# Fitting a Helical Minibinder to a Greasy Surface with a Charged Rim

A protein surface that mixes oily and charged residues poses an awkward problem. Leucine and alanine side chains reward a binder that covers them with carbon-rich groups, while the acids, histidines and arginine beside them need partners of suitable charge or polarity. A side chain that suits one neighbor may be wrong for the next, a helical turn away.

The target here was a flavodoxin domain-containing protein, and the binder was a 67-residue helical minibinder. Structures and outcomes alike were computed, not measured: the effects described are plausible, but they remain predictions.

Target sequence: MSVLVTYATCHGSTRSIAERIATRLAECGLRVDLLDVADAAHVERYDAVVAGSAIHNGDWLPDGAEFLHRHALLLATRPLWLFSVGMAPAGRGRRGRWFAAHTRVPHAVDADAELLNMRDLHSFAGVLEPAHITPRIRPFMWLFGGRFGDFRNWPEVDAWADGIGEALAAERVPQRPHPGRAAS

Starting binder sequence: SELLRYIIRILSKALPEMSMDSVFELYDIFTKYVKFLDGQGLLSESDRKAVKEFKFKMRDRVRELIQ

This is the structural model for those sequences.
């Protein structure tokens, strides 16, 4: 079973998350290609797709949005997982989880959502740098647990990727009779 | 609207003969047209249902072609 892991990134934290997901899926025994969306021209060659993008102004990057739209009909025929990487919610703990749970679905995803039938859409925290924050919102940033730095939650990334690997393994096993050739 | 449902009916009859590239182009053009109508407040709930059903027909045609 072959899996495409593809991403749209501006500053590299989305790439690093995509790399970690690809590594975990490969450790599950899947054949994984990791490609920037600009290089992911042949989606039809993959049995499943994991696609993600950095979030700017509440939405995916233009290249990520174009990837979803251009390939929407093919993606609709495949198991699909989507992820977003944002600076907010950058906090950890209860506050971060609450904010992430109430973040709107990116427009790029929502535009084709009824067709795509995605299995999950997950939001990860990325890296937050001072250059990304205007002075007017700085006081509100600390109210939401905001700090500059690296907020990537690798156990969360690993757990999400492992869940994908388990779901794909279950799809490869015939429902019928056991003689399992499952794990050896 | 009556015009949108008529267009969908015509396109549905043509769909079985379309190549994959033509279906991709149709999806792009059709979704842009629907988005324009939505922005003008011109989509009823029955229109939205018909649009959704037609998108799935296009997906099914692509599935057919990749076999």

The site on the target centered on Leu73, Leu74, Ala76 and Leu115, with His69, Thr77, Asp112 and Glu114 around them. The binder met it with two helices. From helix 2, Phe24 lay against Leu73 and Leu74, while Tyr27 covered His69, Ala72, Leu73 and Leu115 and hydrogen-bonded to Asp112. From helix 3, Lys55 formed a salt bridge with Glu114, Phe56 packed against Leu115, and Arg59, Val62 and Ile66 continued along the alanine and leucines.

## Leu115 and Leu73, seen from both helices

The first mutant carried leucine in place of Phe56, in helix 3 of the binder. It came out far behind the starting design in the prediction, so Phe56 was kept. Phenylalanine had packed firmly against the target's Leu115; leucine made only slight contact with Leu115 and Glu114. Nearby, Val62 lost its packing on Leu74, though Ile66 gained some on Thr77. Leucine is oily too, so the likely shortfall was in size and aromatic surface.

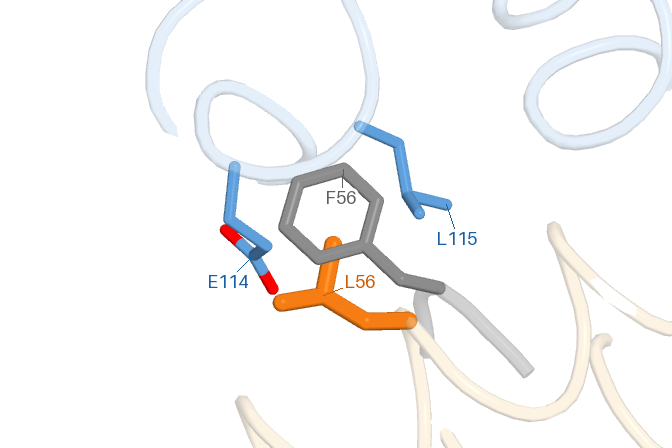
Leucine in place of Phe56, with the target's Glu114 and Leu115; the old side chain is gray, the new one orange and the target's residues blue. Throughout, dashed lines are the polar contacts of just the one model drawn; the discussion ignores those that don't recur across predictions.

The next substitution was in helix 2: tyrosine in place of Phe24. This mutant came out ahead in the prediction and became the best design so far. Phenylalanine had packed on the target's Leu73 and Leu74, and tyrosine kept only the contact with Leu73. The substitution preserved the aromatic ring and added a polar hydroxyl, but no new partner for that hydroxyl appeared, so the contacts do not explain the gain.

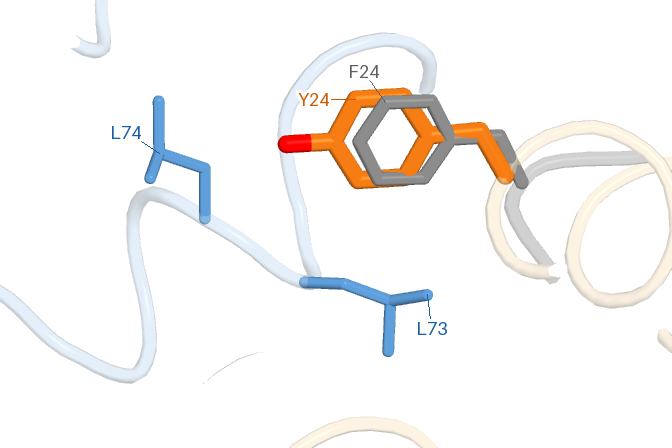
Tyrosine in place of Phe24, with the target's Leu73 and Leu74.

## Along helix 3, from Glu114 to Leu74

Two substitutions then arrived together: phenylalanine in place of Lys55 and phenylalanine in place of Val62. The predicted effect was strongly negative, and neither was carried forward. Before the change, Lys55 lay lightly against the target's Leu73, Glu114 and Leu115, and Val62 packed on Leu73. Afterwards the model could not place the binder on the target with confidence, leaving no reliable new contacts to compare. Losing a positive charge near Glu114 may have hurt, as may the bulkier ring at position 62; the pair cannot separate them.

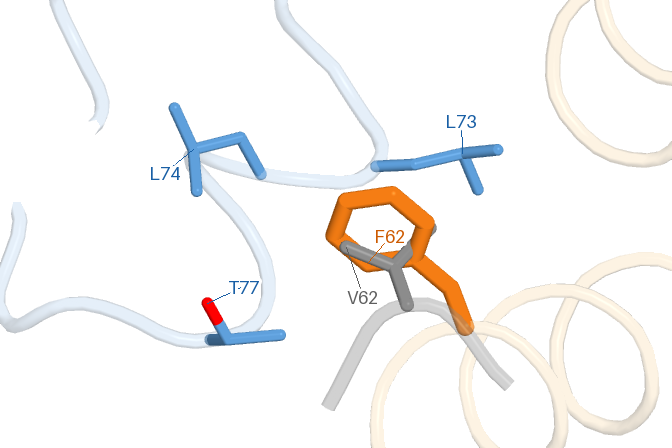
Phenylalanine in place of Val62, with the target's Leu73, Leu74 and Thr77.

Position 56 was revisited with aspartate in place of Phe56. The mutant came out behind in the prediction, and phenylalanine stayed. The ring's packing on the target's Leu115 shrank to a light touch. A small, negatively charged side chain is a poor match for leucine, and Glu114 next door adds a negative charge of its own, which probably accounts for the loss.

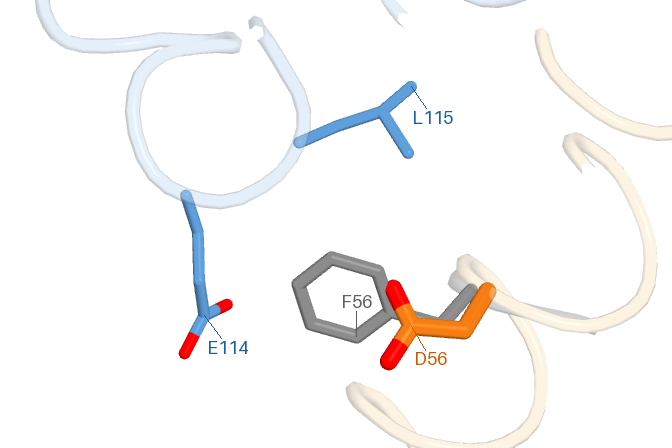
Aspartate in place of Phe56, with the target's Glu114 and Leu115.

One turn further along, glutamate in place of Arg59 gave another mutant. It fell far behind the best design so far, which was left unchanged. Arg59 had packed on the target's Ala76 and Thr77, but with glutamate the predicted binding pose was no longer dependable. The reversal of charge, in a site that already includes the acidic Glu114, is a reasonable suspect.

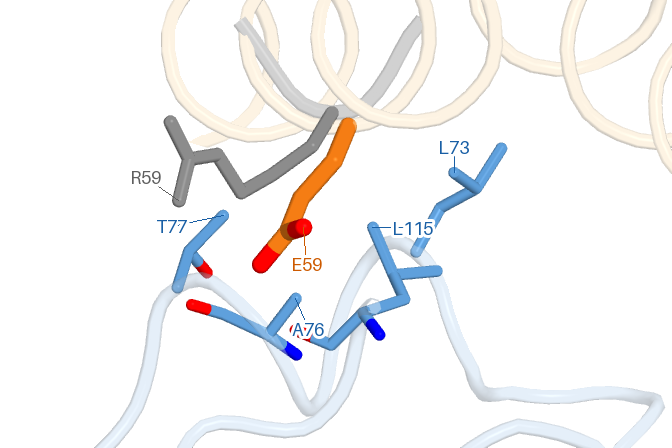
Glutamate in place of Arg59, laid onto the earlier design's pose, with the target's Leu73, Ala76, Thr77 and Leu115.

Near the end of helix 3, threonine was put in place of Ile66. The predicted effect was positive, and this mutant became the best design so far. Both side chains packed on the target's Leu74, so the listed contact was the same before and after. Threonine is smaller and more polar than isoleucine, yet the contacts alone do not show why that should help.

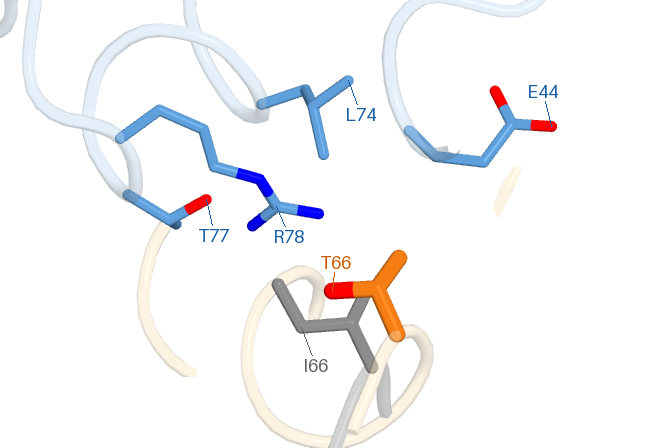
Threonine in place of Ile66, with the target's Glu44, Leu74, Thr77 and Arg78.

Another double mutant combined isoleucine in place of Phe56 with glutamine in place of Arg59. It came out far behind in the prediction, and both original residues were retained. Phe56 had covered the target's Leu115, while Arg59 had covered Ala76 and Thr77; the mutant yielded no trustworthy placement for either replacement. The loss of the aromatic ring may have contributed, but the share owed to each substitution is unknown.

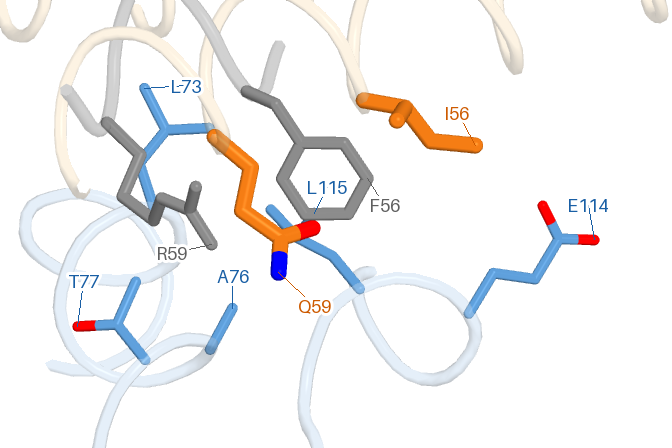
Isoleucine in place of Phe56 and glutamine in place of Arg59, with the target's Leu73, Ala76, Thr77, Glu114 and Leu115.

## Leu73 and Leu74 beneath helix 2, Ala76 and Leu115 beneath helix 3

Back in helix 2, isoleucine was tried in place of Tyr24. This mutant came out behind in the prediction, and tyrosine remained. Contact moved from the target's Leu73 to Leu74, and other parts of the interface shifted as well. The salt bridge to Glu114 passed from Lys55 to Lys52, Thr31 gained a hydrogen bond to His69, and Phe56 packed on Glu114, while Arg59 lost Thr77 and Thr66 lost Leu74. Isoleucine is oily but not aromatic, which suggests that the ring mattered here.

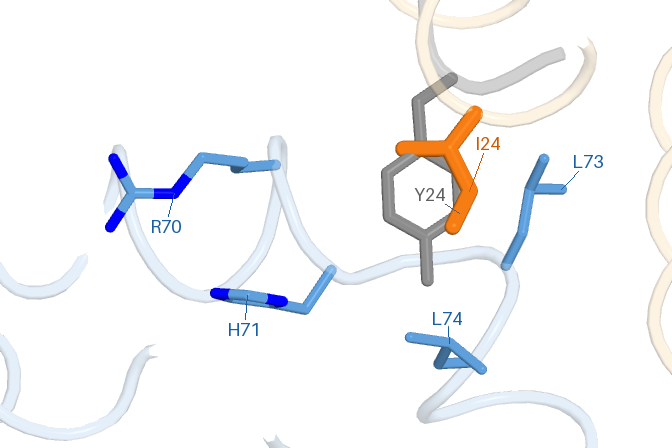
Isoleucine in place of Tyr24, with the target's Arg70, His71, Leu73 and Leu74.

In helix 3, tryptophan in place of Phe56 was then paired with valine in place of Arg59. The mutant came out ahead in the prediction, and both substitutions were carried into the best design so far. Phe56 had packed on the target's Leu115 alone; tryptophan reached Ala76 as well. Arg59 had rested on Ala76 and Thr77, whereas valine packed on Leu73, Ala76 and Leu115. Thr66 gave up its packing on Leu74. More oily surface over leucine and alanine probably helped, though the pair does not show how much each residue gave.

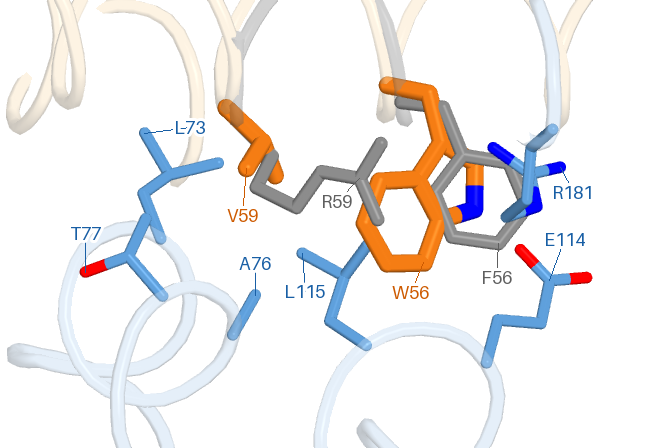
Tryptophan in place of Phe56 and valine in place of Arg59, with the target's Leu73, Ala76, Thr77, Glu114, Leu115 and Arg181.

Isoleucine in place of Trp56, with Val59 left alone, tested one half of that pair. The predicted effect was negative, so tryptophan stayed. Its packing on the target's Ala76 and Leu115 disappeared, with no steady contact in its place, and Tyr27 lost its packing on Asp112. Isoleucine is oily but much smaller, and it seems unable to replace the broad aromatic surface.

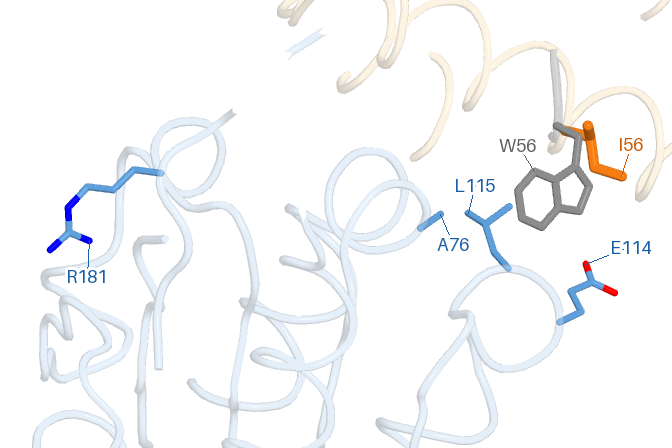
Isoleucine in place of Trp56, with the target's Ala76, Glu114, Leu115 and Arg181.

## The Asp112 contact and the outer edge of helix 3

The following mutant joined methionine in place of Tyr27, in helix 2, to tryptophan in place of Val62, in helix 3. It came out far behind in the prediction, and neither change was kept. Tyr27 had packed on the target's His69, Ala72, Leu73, Asp112 and Leu115 and hydrogen-bonded to Asp112; Val62 had packed on Leu73 and Leu74. With both replaced, the model lost confidence in the docked arrangement. Methionine cannot supply tyrosine's hydroxyl, but the added bulk at position 62 could also be to blame.

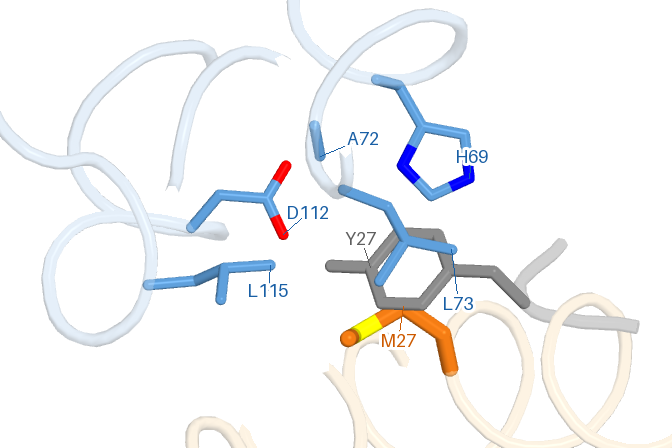
Methionine in place of Tyr27, with the target's His69, Ala72, Leu73, Asp112 and Leu115.

Attention moved to the edge of helix 3, with glutamate in place of Arg63. This mutant came out behind, and arginine was kept. Arginine's packing on the target's Thr77 dwindled to a slight touch. The shorter side chain also reversed the charge, and either change could have contributed.

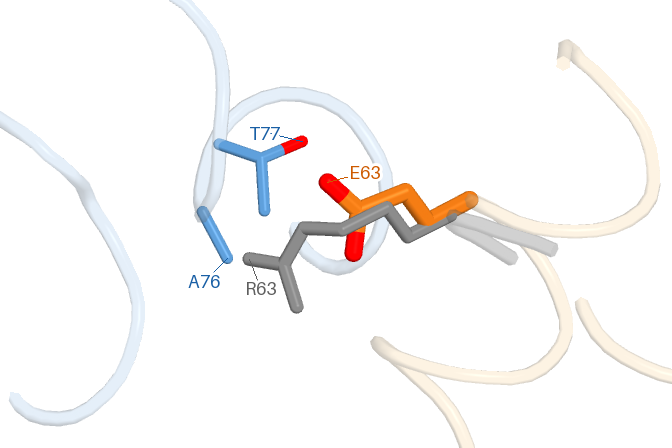
Glutamate in place of Arg63, with the target's Ala76 and Thr77.

Asparagine in place of Thr66 came next. The predicted effect was strongly negative, and threonine stayed. In the best design so far, Thr66 packed on the target's Glu44; asparagine only brushed Glu44, Leu74 and Arg78. Both residues are polar, so polarity alone does not explain the result. Asparagine's amide may simply suit this mixed spot less well than threonine's small side chain with its methyl group.

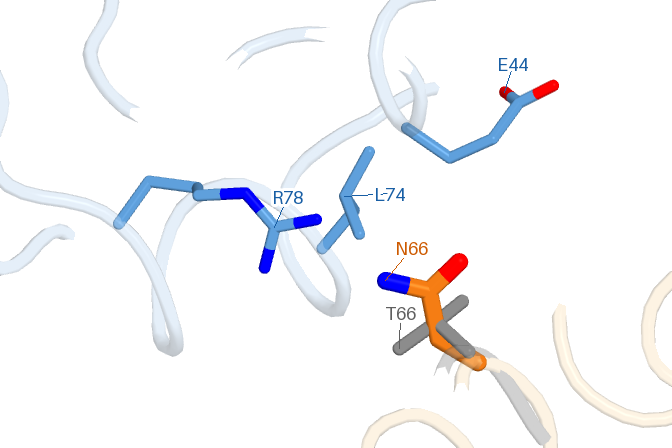
Asparagine in place of Thr66, with the target's Glu44, Leu74 and Arg78.

With tyrosine in place of Lys52, the prediction was essentially level, and lysine was retained. Lysine had only grazed the target's Glu114, while tyrosine packed on it. The fuller contact came at the cost of a positive charge facing an acid, so gain and loss may have roughly cancelled.

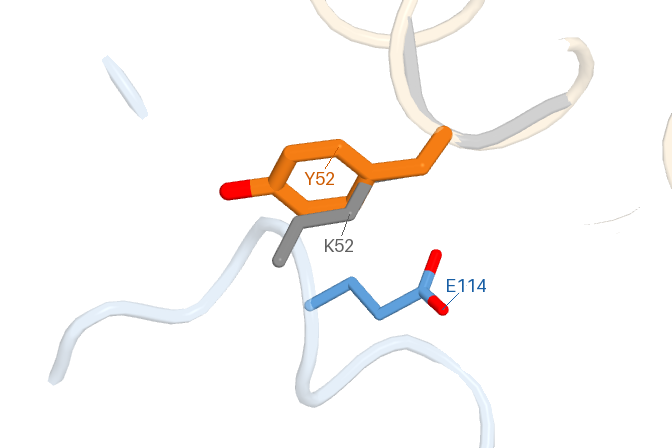
Tyrosine in place of Lys52, with the old binder laid onto the new pose and the target's Glu114 drawn.

Position 63 was tried again, now with isoleucine in place of Arg63. The mutant came out behind in the prediction, leaving arginine in place. Isoleucine still packed on the target's Thr77, and Thr31 gained contact with His69, so lost contact does not explain the result. Glutamate and isoleucine both removed arginine's positive charge, which may be what counted, although no charged partner for it was identified.

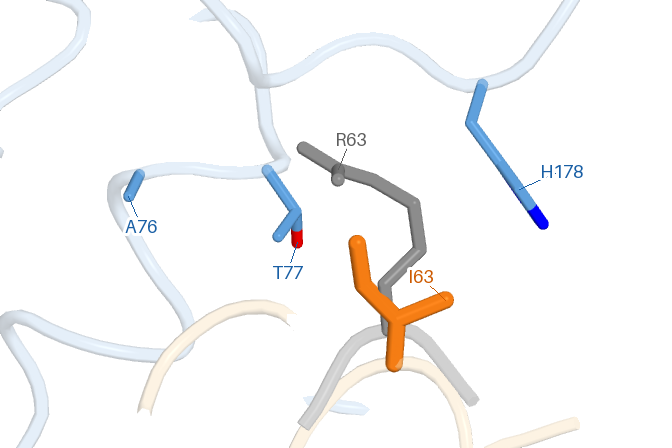
Isoleucine in place of Arg63, with the target's Ala76, Thr77 and His178.

Leucine in place of Tyr27 examined that position alone. It came out far behind, and tyrosine was kept. Tyrosine's broad packing and its hydrogen bond to the target's Asp112 gave way to a model with no reliable pose. Leucine can offer oily surface but its side chain cannot form a hydrogen bond, so it could replace at most part of tyrosine's role.

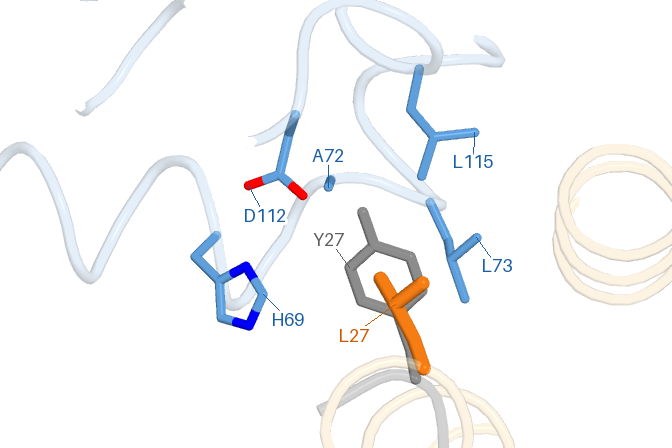
Leucine in place of Tyr27, with the target's His69, Ala72, Leu73, Asp112 and Leu115.

## The assembled interface

The overall best was therefore the design with Tyr24, Trp56, Val59 and Thr66, predicted to be far better than the starting one. Its modelled interface was confident, and it retained Tyr27 on Asp112, a hydrogen bond from Asp28 to the target's His69, and the salt bridge between Lys55 and Glu114.

Best binder sequence: SELLRYIIRILSKALPEMSMDSVYELYDIFTKYVKFLDGQGLLSESDRKAVKEFKWKMVDRVRELTQ

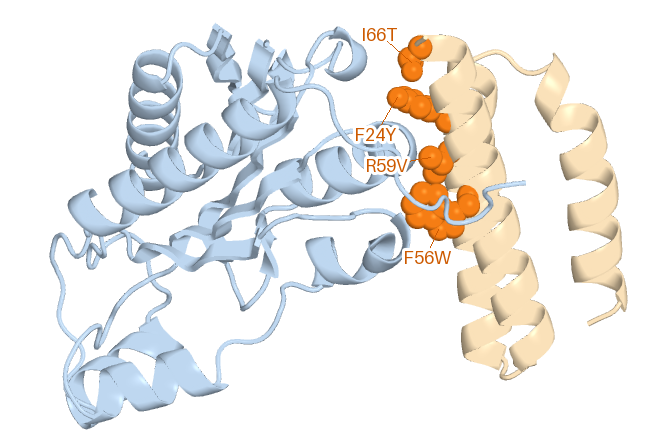
The whole complex, with the target in pale blue, the binder in pale orange and the side chains that differ from the start as orange spheres.

## What this target wants from a binder

The predictions favor large aromatic side chains at two points. Position 56 should cover Leu115 and, if possible, Ala76: tryptophan was favored alongside Val59, while leucine, isoleucine and aspartate all fell short. Position 24 favored tyrosine over both phenylalanine and isoleucine against Leu73.

Tyr27 is best left alone. It combines broad packing with a hydrogen bond to Asp112; leucine on its own was strongly disfavored, and methionine failed in a pair. At position 59, valine did well beside Trp56, though its own share is unproven, and glutamate should be avoided. Val62 is the safer choice facing Leu73 and Leu74, since larger rings appeared there only in failed pairs.

Around the edge, small differences matter. Threonine was favored at position 66, above isoleucine and well above asparagine. Arginine was favored at position 63 over glutamate and isoleucine. Lys55 suits the acidic Glu114, although its replacement was tested only in a pair, and position 52 appears to accept lysine or tyrosine equally. In short, the predictions favor broad aromatic cover over the leucines, a tyrosine for Asp112, and no added negative charge at positions 56, 59 and 63.